Scientist: The target is a DUF5062 domain-containing protein: MSKSSKLHNEDKLVKKALEIAGKMAKMQGFDLPQSPQPVKVKAIYLFLVDAKQITPLPESKLDGANIKHRLALWIHNALPDNDPLK

The starting nanobody, numbered sequentially along its chain, is: DVQLQASGGGSVQAGGSLRLSCVASQNLSIFYSLGWYRQVPGSQRERVALILGEVTLYAGSVEGRFTISRDNAKNSIYLQMNNLKPEDSAVYYCRALYYGDYWGQGTQVTVSS

The predicted pose of the binder on its target:
Amino acid sequence: MSKSSKLHNEDKLVKKALEIAGKMAKMQGFDLPQSPQPVKVKAIYLFLVDAKQITPLPESKLDGANIKHRLALWIHNALPDNDPLK
Amino acid sequence: DVQLQASGGGSVQAGGSLRLSCVASQNLSIFYSLGWYRQVPGSQRERVALILGEVTLYAGSVEGRFTISRDNAKNSIYLQMNNLKPEDSAVYYCRALYYGDYWGQGTQVTVSS
């Protein structure tokens, strides 16, 4: 269940977030194992929580859509204001 | 509140093995992240191995040699360390993250040439 509204370009923002977080993990020496896409997305989300880059979702909202939205918000806030994904 | 008790450290010769244990005072299933970190004096604490939901991750320097696991019935996290090298010498800390960030007291691993 998403919050009241999705971000503009949210699906593209999620893809960017996975790319950037994966690079962050690799810079710390970690490669994510091969896994189905939903398991990989959750693992990246949990990695960012572990690294204190984002706050965890409440347990009642911990689902695939809310995870994607939290990842999208994370990268949206990190991008410059003039980025095409905003 | 969560308490973590780390143990199993010691001195071994290069090529040897050690198994670290960490016992939690709470059910492990509640935690977002479970892991082992290590620190040498004068350096920042570094990630060694993580359990993130159903996924395990390893630092490249230990992949293939170290295995993280858990036993929910015993509220315990383990780090099996094989083919140890002198550069693995450090204090090893277990960590469990929920809303609070909980750390074990550390256990020293010393690997001699």

Colleague: All structures and outcomes here come from a prediction model and may differ from real binding.

Scientist: The first round is S33K. In CDR1, Ser33 hydrogen-bonds to and rests against the target's Asp50. Is this a predicted gain-of-binding variant?

Colleague: No, it is predicted to lose binding. It has no reliable pose, but lysine may be too long for this spot despite its complementary charge.

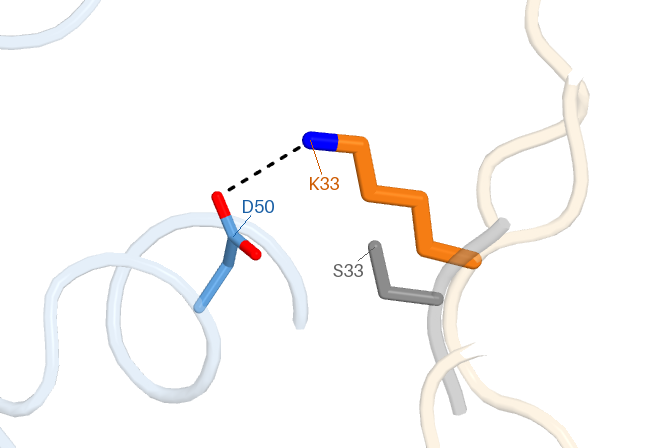
S33K beside target Asp50, with the old side chain gray, the new one orange and target residues blue. Each close-up shows one of several predicted models, with close polar atoms joined by dashes; some don't hold up in repeat predictions, and the text doesn't count them.

Scientist: Leu52 in CDR2 lies against the target's Leu46 and Phe47. How does L52P affect the computed favourability of binding?

Colleague: It goes down, and the pose is uncertain. Proline probably sacrifices hydrophobic reach and may distort the backbone.

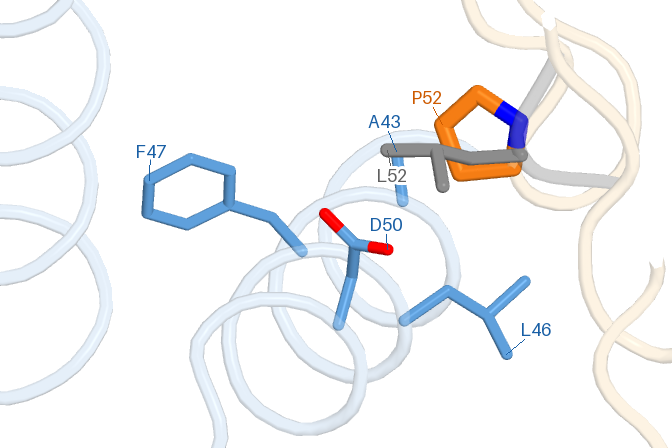
L52P with target Ala43, Leu46, Phe47 and Asp50.

Scientist: In CDR3, Leu97 touches the target's Val49 and Asp50, while Tyr99 has no steady partner. Claim: L97G with Y99N binds better than the running best. Agree?

Colleague: Disagree; predicted binding is about equal, so neither is kept. Without a dependable pose, contacts cannot explain this.

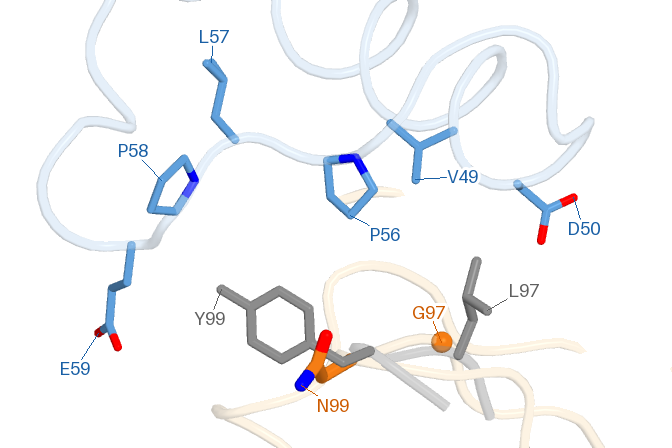
L97G and Y99N with target Val49, Asp50 and Pro56 through Glu59.

Scientist: Is L97R, replacing that same leucine beside target Val49 and Asp50, tolerated without loss of affinity?

Colleague: No, predicted affinity is lost. The placement is unclear, though a positive charge may sit poorly near the target's Val49 and Lys52.

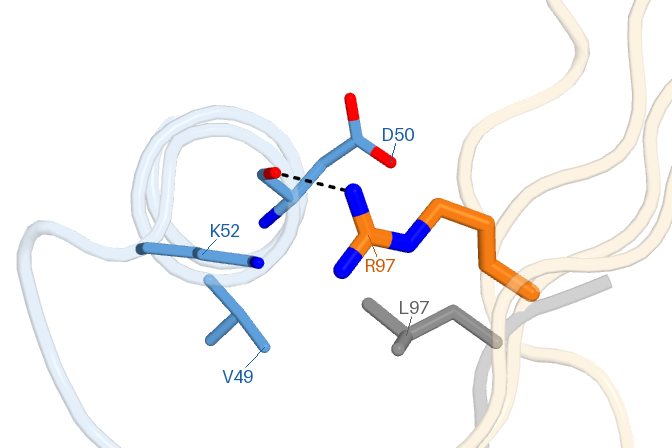
L97R with target Val49, Asp50 and Lys52.

Scientist: In CDR2, Leu57 contacts the target's Phe30 and Leu32, and Tyr58 grazes its Gly29 and Phe30. Would L57F with Y58M bind weaker or stronger?

Colleague: Weaker, by prediction. No trustworthy pose emerges, and this round cannot separate the two mutations.

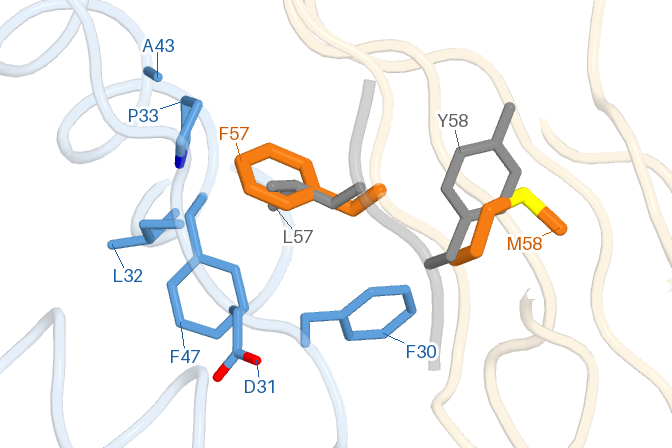
L57F and Y58M with target Phe30 through Pro33, Ala43 and Phe47.

Scientist: Should Y58V alone, at that glancing contact with target Gly29 and Phe30, count as a gain-of-binding variant?

Colleague: Yes, it gains predicted binding and becomes the running best. Valine still only brushes those residues, but the binder's Leu52 now reaches target Ala43, and its Ala59 meets Phe30. Binder Val55 and Asp101 lose some packing. The benefit may be indirect, with valine's preference for extended backbone settling its neighbours.

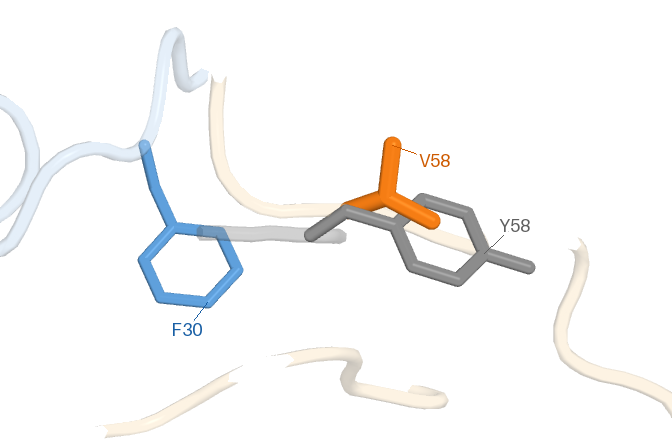
Y58V with target Phe30.

Scientist: Arg95 in CDR3 forms a salt bridge with the target's Asp50 and hydrogen-bonds to its backbone, close to the like-charged Lys52. What does R95Y do to the favourability of binding?

Colleague: It drops sharply in the prediction, leaving no reliable pose. Losing the positive partner for Asp50 is the likely cause.

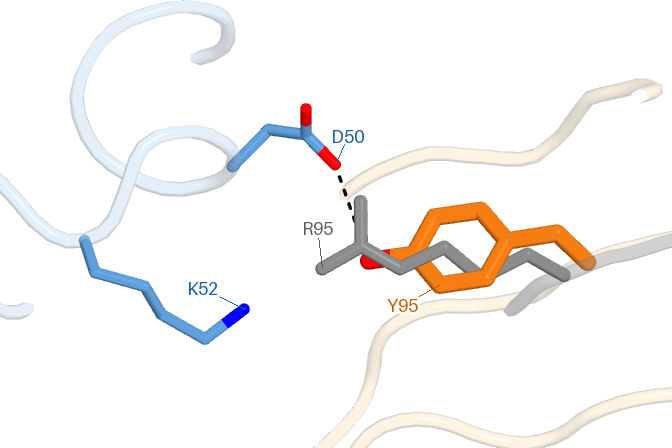
R95Y with target Asp50 and Lys52.

Scientist: Gly53 in CDR2 skims the target's Leu46, and Leu97 rests on its Val49 and Asp50. Claim: G53L with L97I beats the running best. Agree?

Colleague: Disagree; it is predicted to bind far worse, with an uncertain pose. Leucine might crowd the glycine's place, or isoleucine's branching might fit badly; either could be responsible.

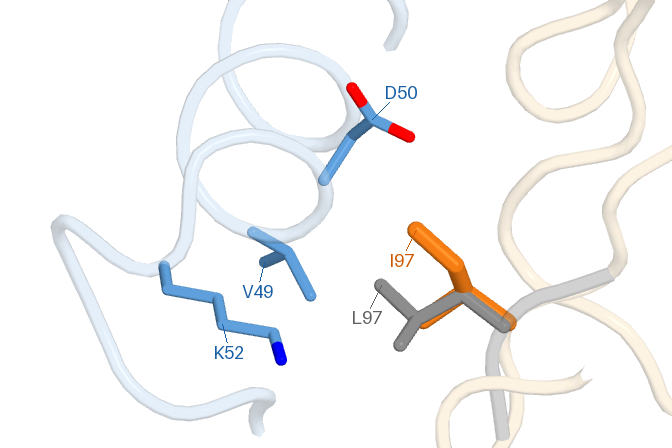
L97I laid onto the earlier design's pose, with target Val49, Asp50 and Lys52.

Scientist: Leu50 in CDR2 contacts the target's Phe30 and Phe47, and Asp101 in CDR3 pairs with its Lys52. Is L50E with D101R tolerated?

Colleague: No, much predicted affinity is lost, and the pose is unresolved. Plausibly both hurt: one puts charge against aromatic rings, and the other turns attraction into repulsion.

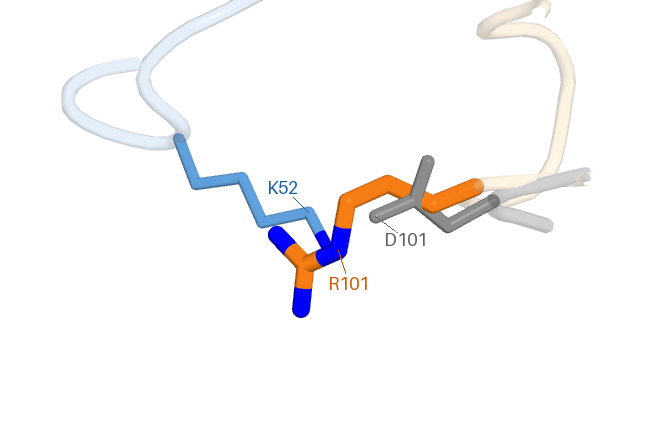
D101R laid onto the earlier design's pose, with target Lys52.

Scientist: Tyr32 in CDR1 leans on the target's Val49 and Pro56. Would Y32H bind weaker than the running best, or stronger?

Colleague: Much stronger, the model predicts, so it is carried forward. His32 sits against the target's Leu46 and Leu62 and hydrogen-bonds to Glu59. The binder's Tyr98 gains a hydrogen bond to the backbone of target Leu57, while its Ser33 lets go of Asp50. The smaller ring seems to suit a site offering both hydrophobic surface and a polar partner.

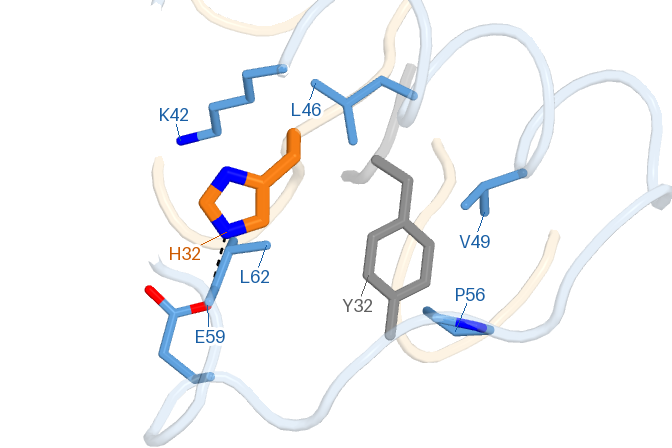
Y32H with target Lys42, Leu46, Val49, Pro56, Glu59 and Leu62.

Scientist: Ala59 in CDR2 touches the target's Phe30, and Arg95 holds its Asp50. Is A59V with R95K a gain-of-binding variant?

Colleague: No, predicted binding is neutral, and the pair is dropped. Val59 adds contact with target Gly29. Lys95 keeps the salt bridge, and the binder's Arg47 takes over the backbone hydrogen bond. However, His32 trades target Leu46, Glu59 and Leu62 for Pro56, perhaps cancelling any benefit.

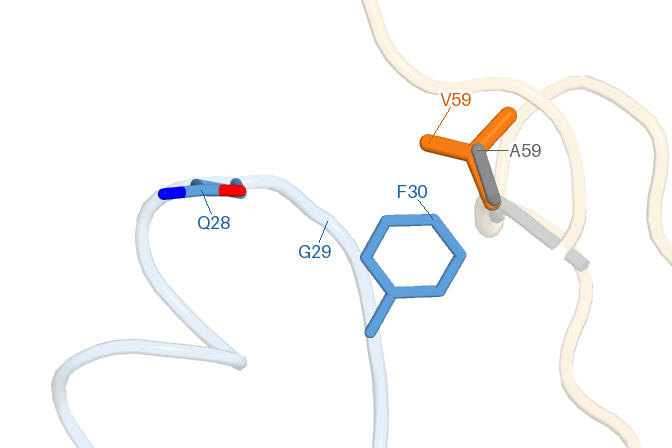
A59V with target Gln28, Gly29 and Phe30.

Scientist: Next R95K comes with L97F, replacing the arginine on target Asp50 and the leucine on Val49 and Asp50. How is the favourability of binding affected?

Colleague: It is predicted to rise, and both join the running best. Phe97 spans the target's Leu46, Val49 and Pro56. Lys95 keeps the salt bridge, away from target Lys52, and binder Arg47 again bonds to Asp50's backbone, though Tyr98 loses its hydrogen bond. Broader hydrophobic coverage and less repulsion could both help; neither mutation is isolated.

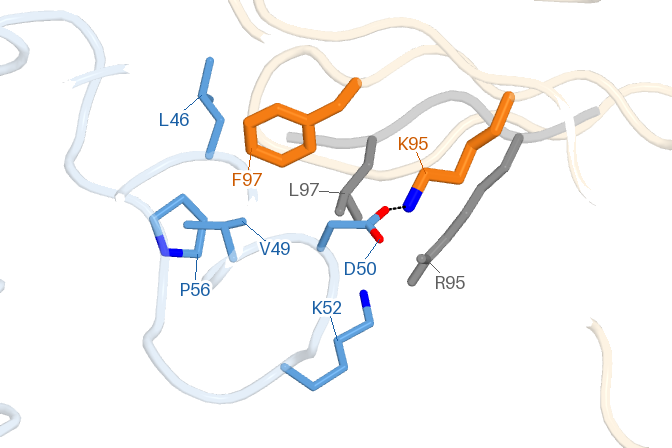
L97F and R95K with target Leu46, Val49, Asp50, Lys52 and Pro56.

Scientist: The binder's Leu57 still lies on target Phe30 and Leu32. Claim: L57Y makes a better binder. Agree?

Colleague: Disagree; predicted binding is far worse, with no credible pose. A bulky ring tipped with a hydroxyl probably suits this hydrophobic patch poorly.

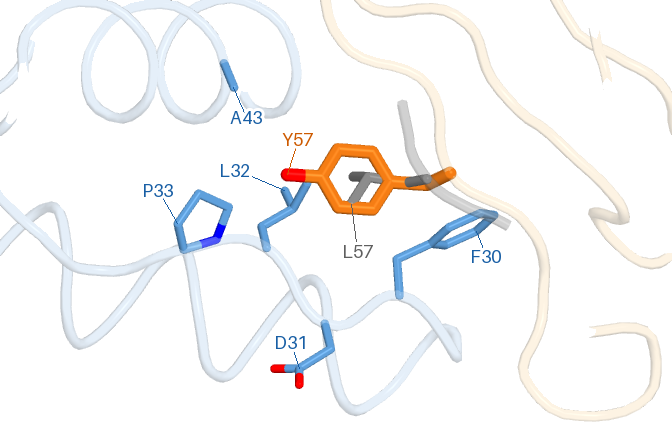
L57Y with target Phe30 through Pro33 and Ala43.

Scientist: In CDR2, Val55 touches the target's Ala43, and Ala59 its Phe30. Is V55E with A59V tolerated?

Colleague: Yes, with predicted affinity about unchanged, so the running best stands. Glu55 reaches target Val39 and forms a salt bridge with Lys40, and Val59 adds Gly29. Possibly offsetting this, the binder's Phe97 loses Leu46 and its Lys95 nears target Lys52.

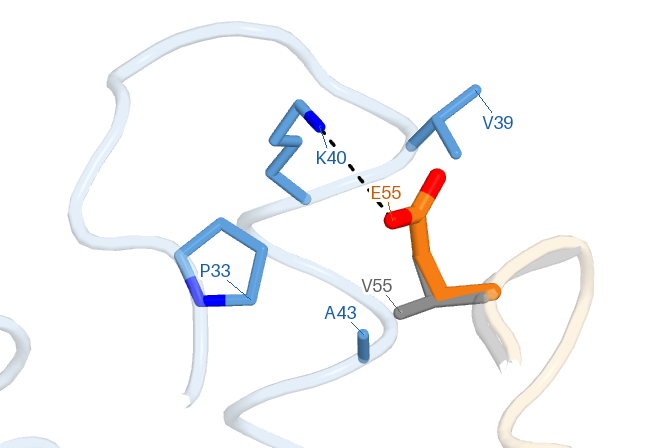
V55E with target Pro33, Val39, Lys40 and Ala43.

Scientist: Would V55E alone, replacing the valine on target Ala43, bind weaker or stronger?

Colleague: Probably neither; the predictions are roughly equal, and it is not kept. Glu55 retains Ala43 and again pairs with target Lys40. That salt bridge may only repay the cost of pulling both charges from water.

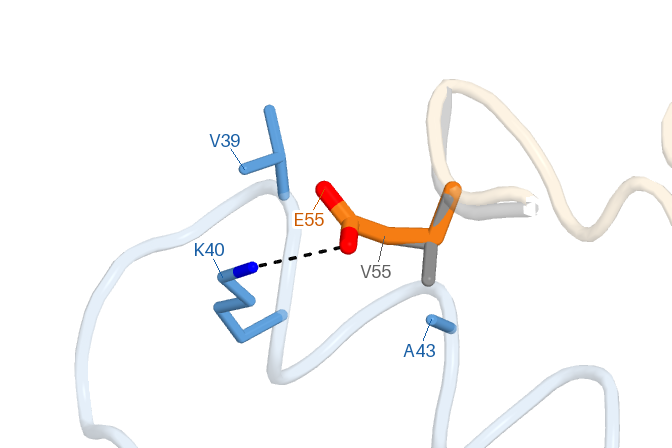
V55E with target Val39, Lys40 and Ala43.

Scientist: The binder's Leu52 now covers target Ala43, Leu46 and Phe47. Is L52N a gain-of-binding variant?

Colleague: No, it loses a great deal of predicted binding. Asn52 retains only Leu46, the pose shifts, and the binder's His32 leaves target Leu46 and Glu59. As with proline, leucine's hydrophobic reach appears to be missed.

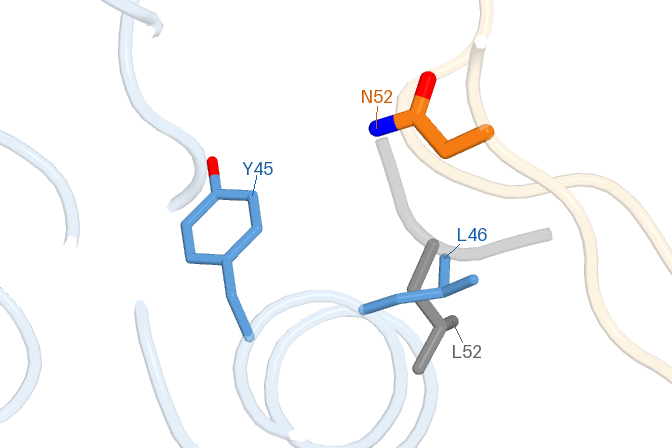
L52N with target Tyr45 and Leu46, the old binder laid onto the new pose.

Scientist: How does L57F alone, replacing the leucine on target Phe30 and Leu32, affect the favourability of binding?

Colleague: It goes down in the model. Phe57 keeps both partners and adds target Pro33 and Ala43, but the binder's Val55 loses Ala43. The ring may displace its neighbour, which with the tyrosine result suggests limited room.

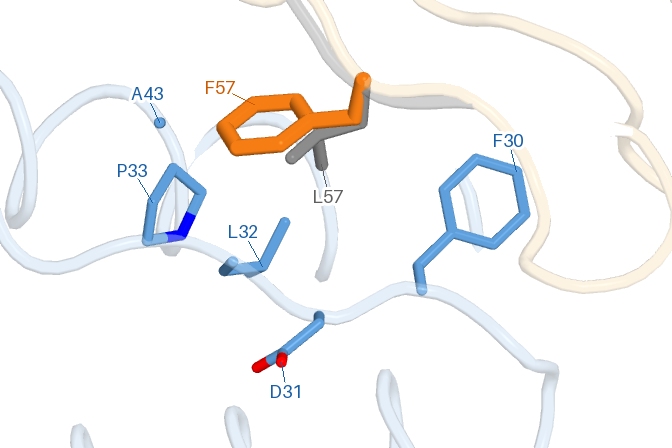
L57F with target Phe30 through Pro33 and Ala43.

Scientist: Tyr99 in CDR3 now rests on the target's Pro56 and Pro58. Claim: Y99F binds better than the running best. Agree?

Colleague: Disagree; predicted binding is about equal, so tyrosine stays. Phe99 lies along target Leu57, Pro58 and Glu59, suggesting that the hydroxyl matters little.

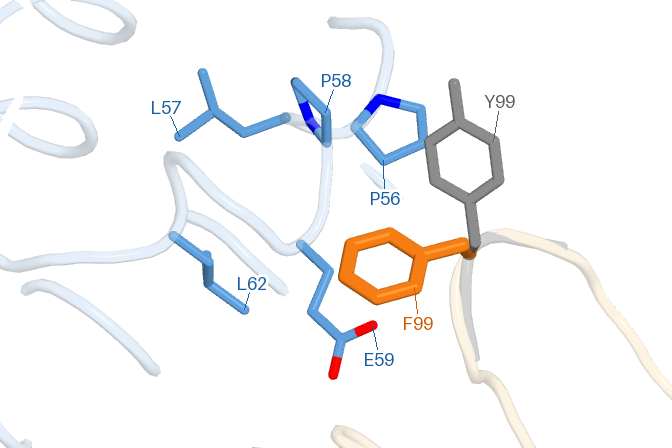
Y99F with target Pro56 through Glu59 and Leu62.

Scientist: Which design is best overall?

Colleague: The one carrying Y32H, Y58V, R95K and L97F, predicted to bind far better than the start, with a confidently modelled interface: DVQLQASGGGSVQAGGSLRLSCVASQNLSIFHSLGWYRQVPGSQRERVALILGEVTLVAGSVEGRFTISRDNAKNSIYLQMNNLKPEDSAVYYCKAFYYGDYWGQGTQVTVSS

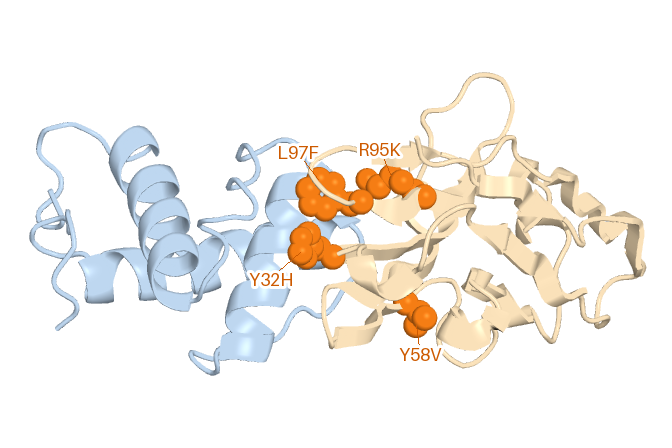
The final complex, with the target pale blue, the binder pale orange and side chains differing from the start as orange spheres.

Scientist: What does this target want from a binder?

Colleague: The predictions favor hydrophobic coverage alongside well-placed polar partners. Binder leucines 50, 52 and 57 cover the target's Phe30, Leu32, Ala43, Leu46 and Phe47, while binder Phe97 spans Leu46, Val49 and Pro56. The target's Asp50 is held by the binder's Tyr37, Arg47 and a positive residue at 95, and its Lys52 pairs with binder Asp101. Histidine at binder position 32 combines packing with a hydrogen bond to target Glu59, and valine at 58 seems to help indirectly.

On the binder, the predictions argue against proline or asparagine at 52, aromatic rings at 57, tyrosine at 95, lysine at 33 and arginine at 97. Positions 55 and 99 are more forgiving, but an extra contact or salt bridge need not improve predicted binding.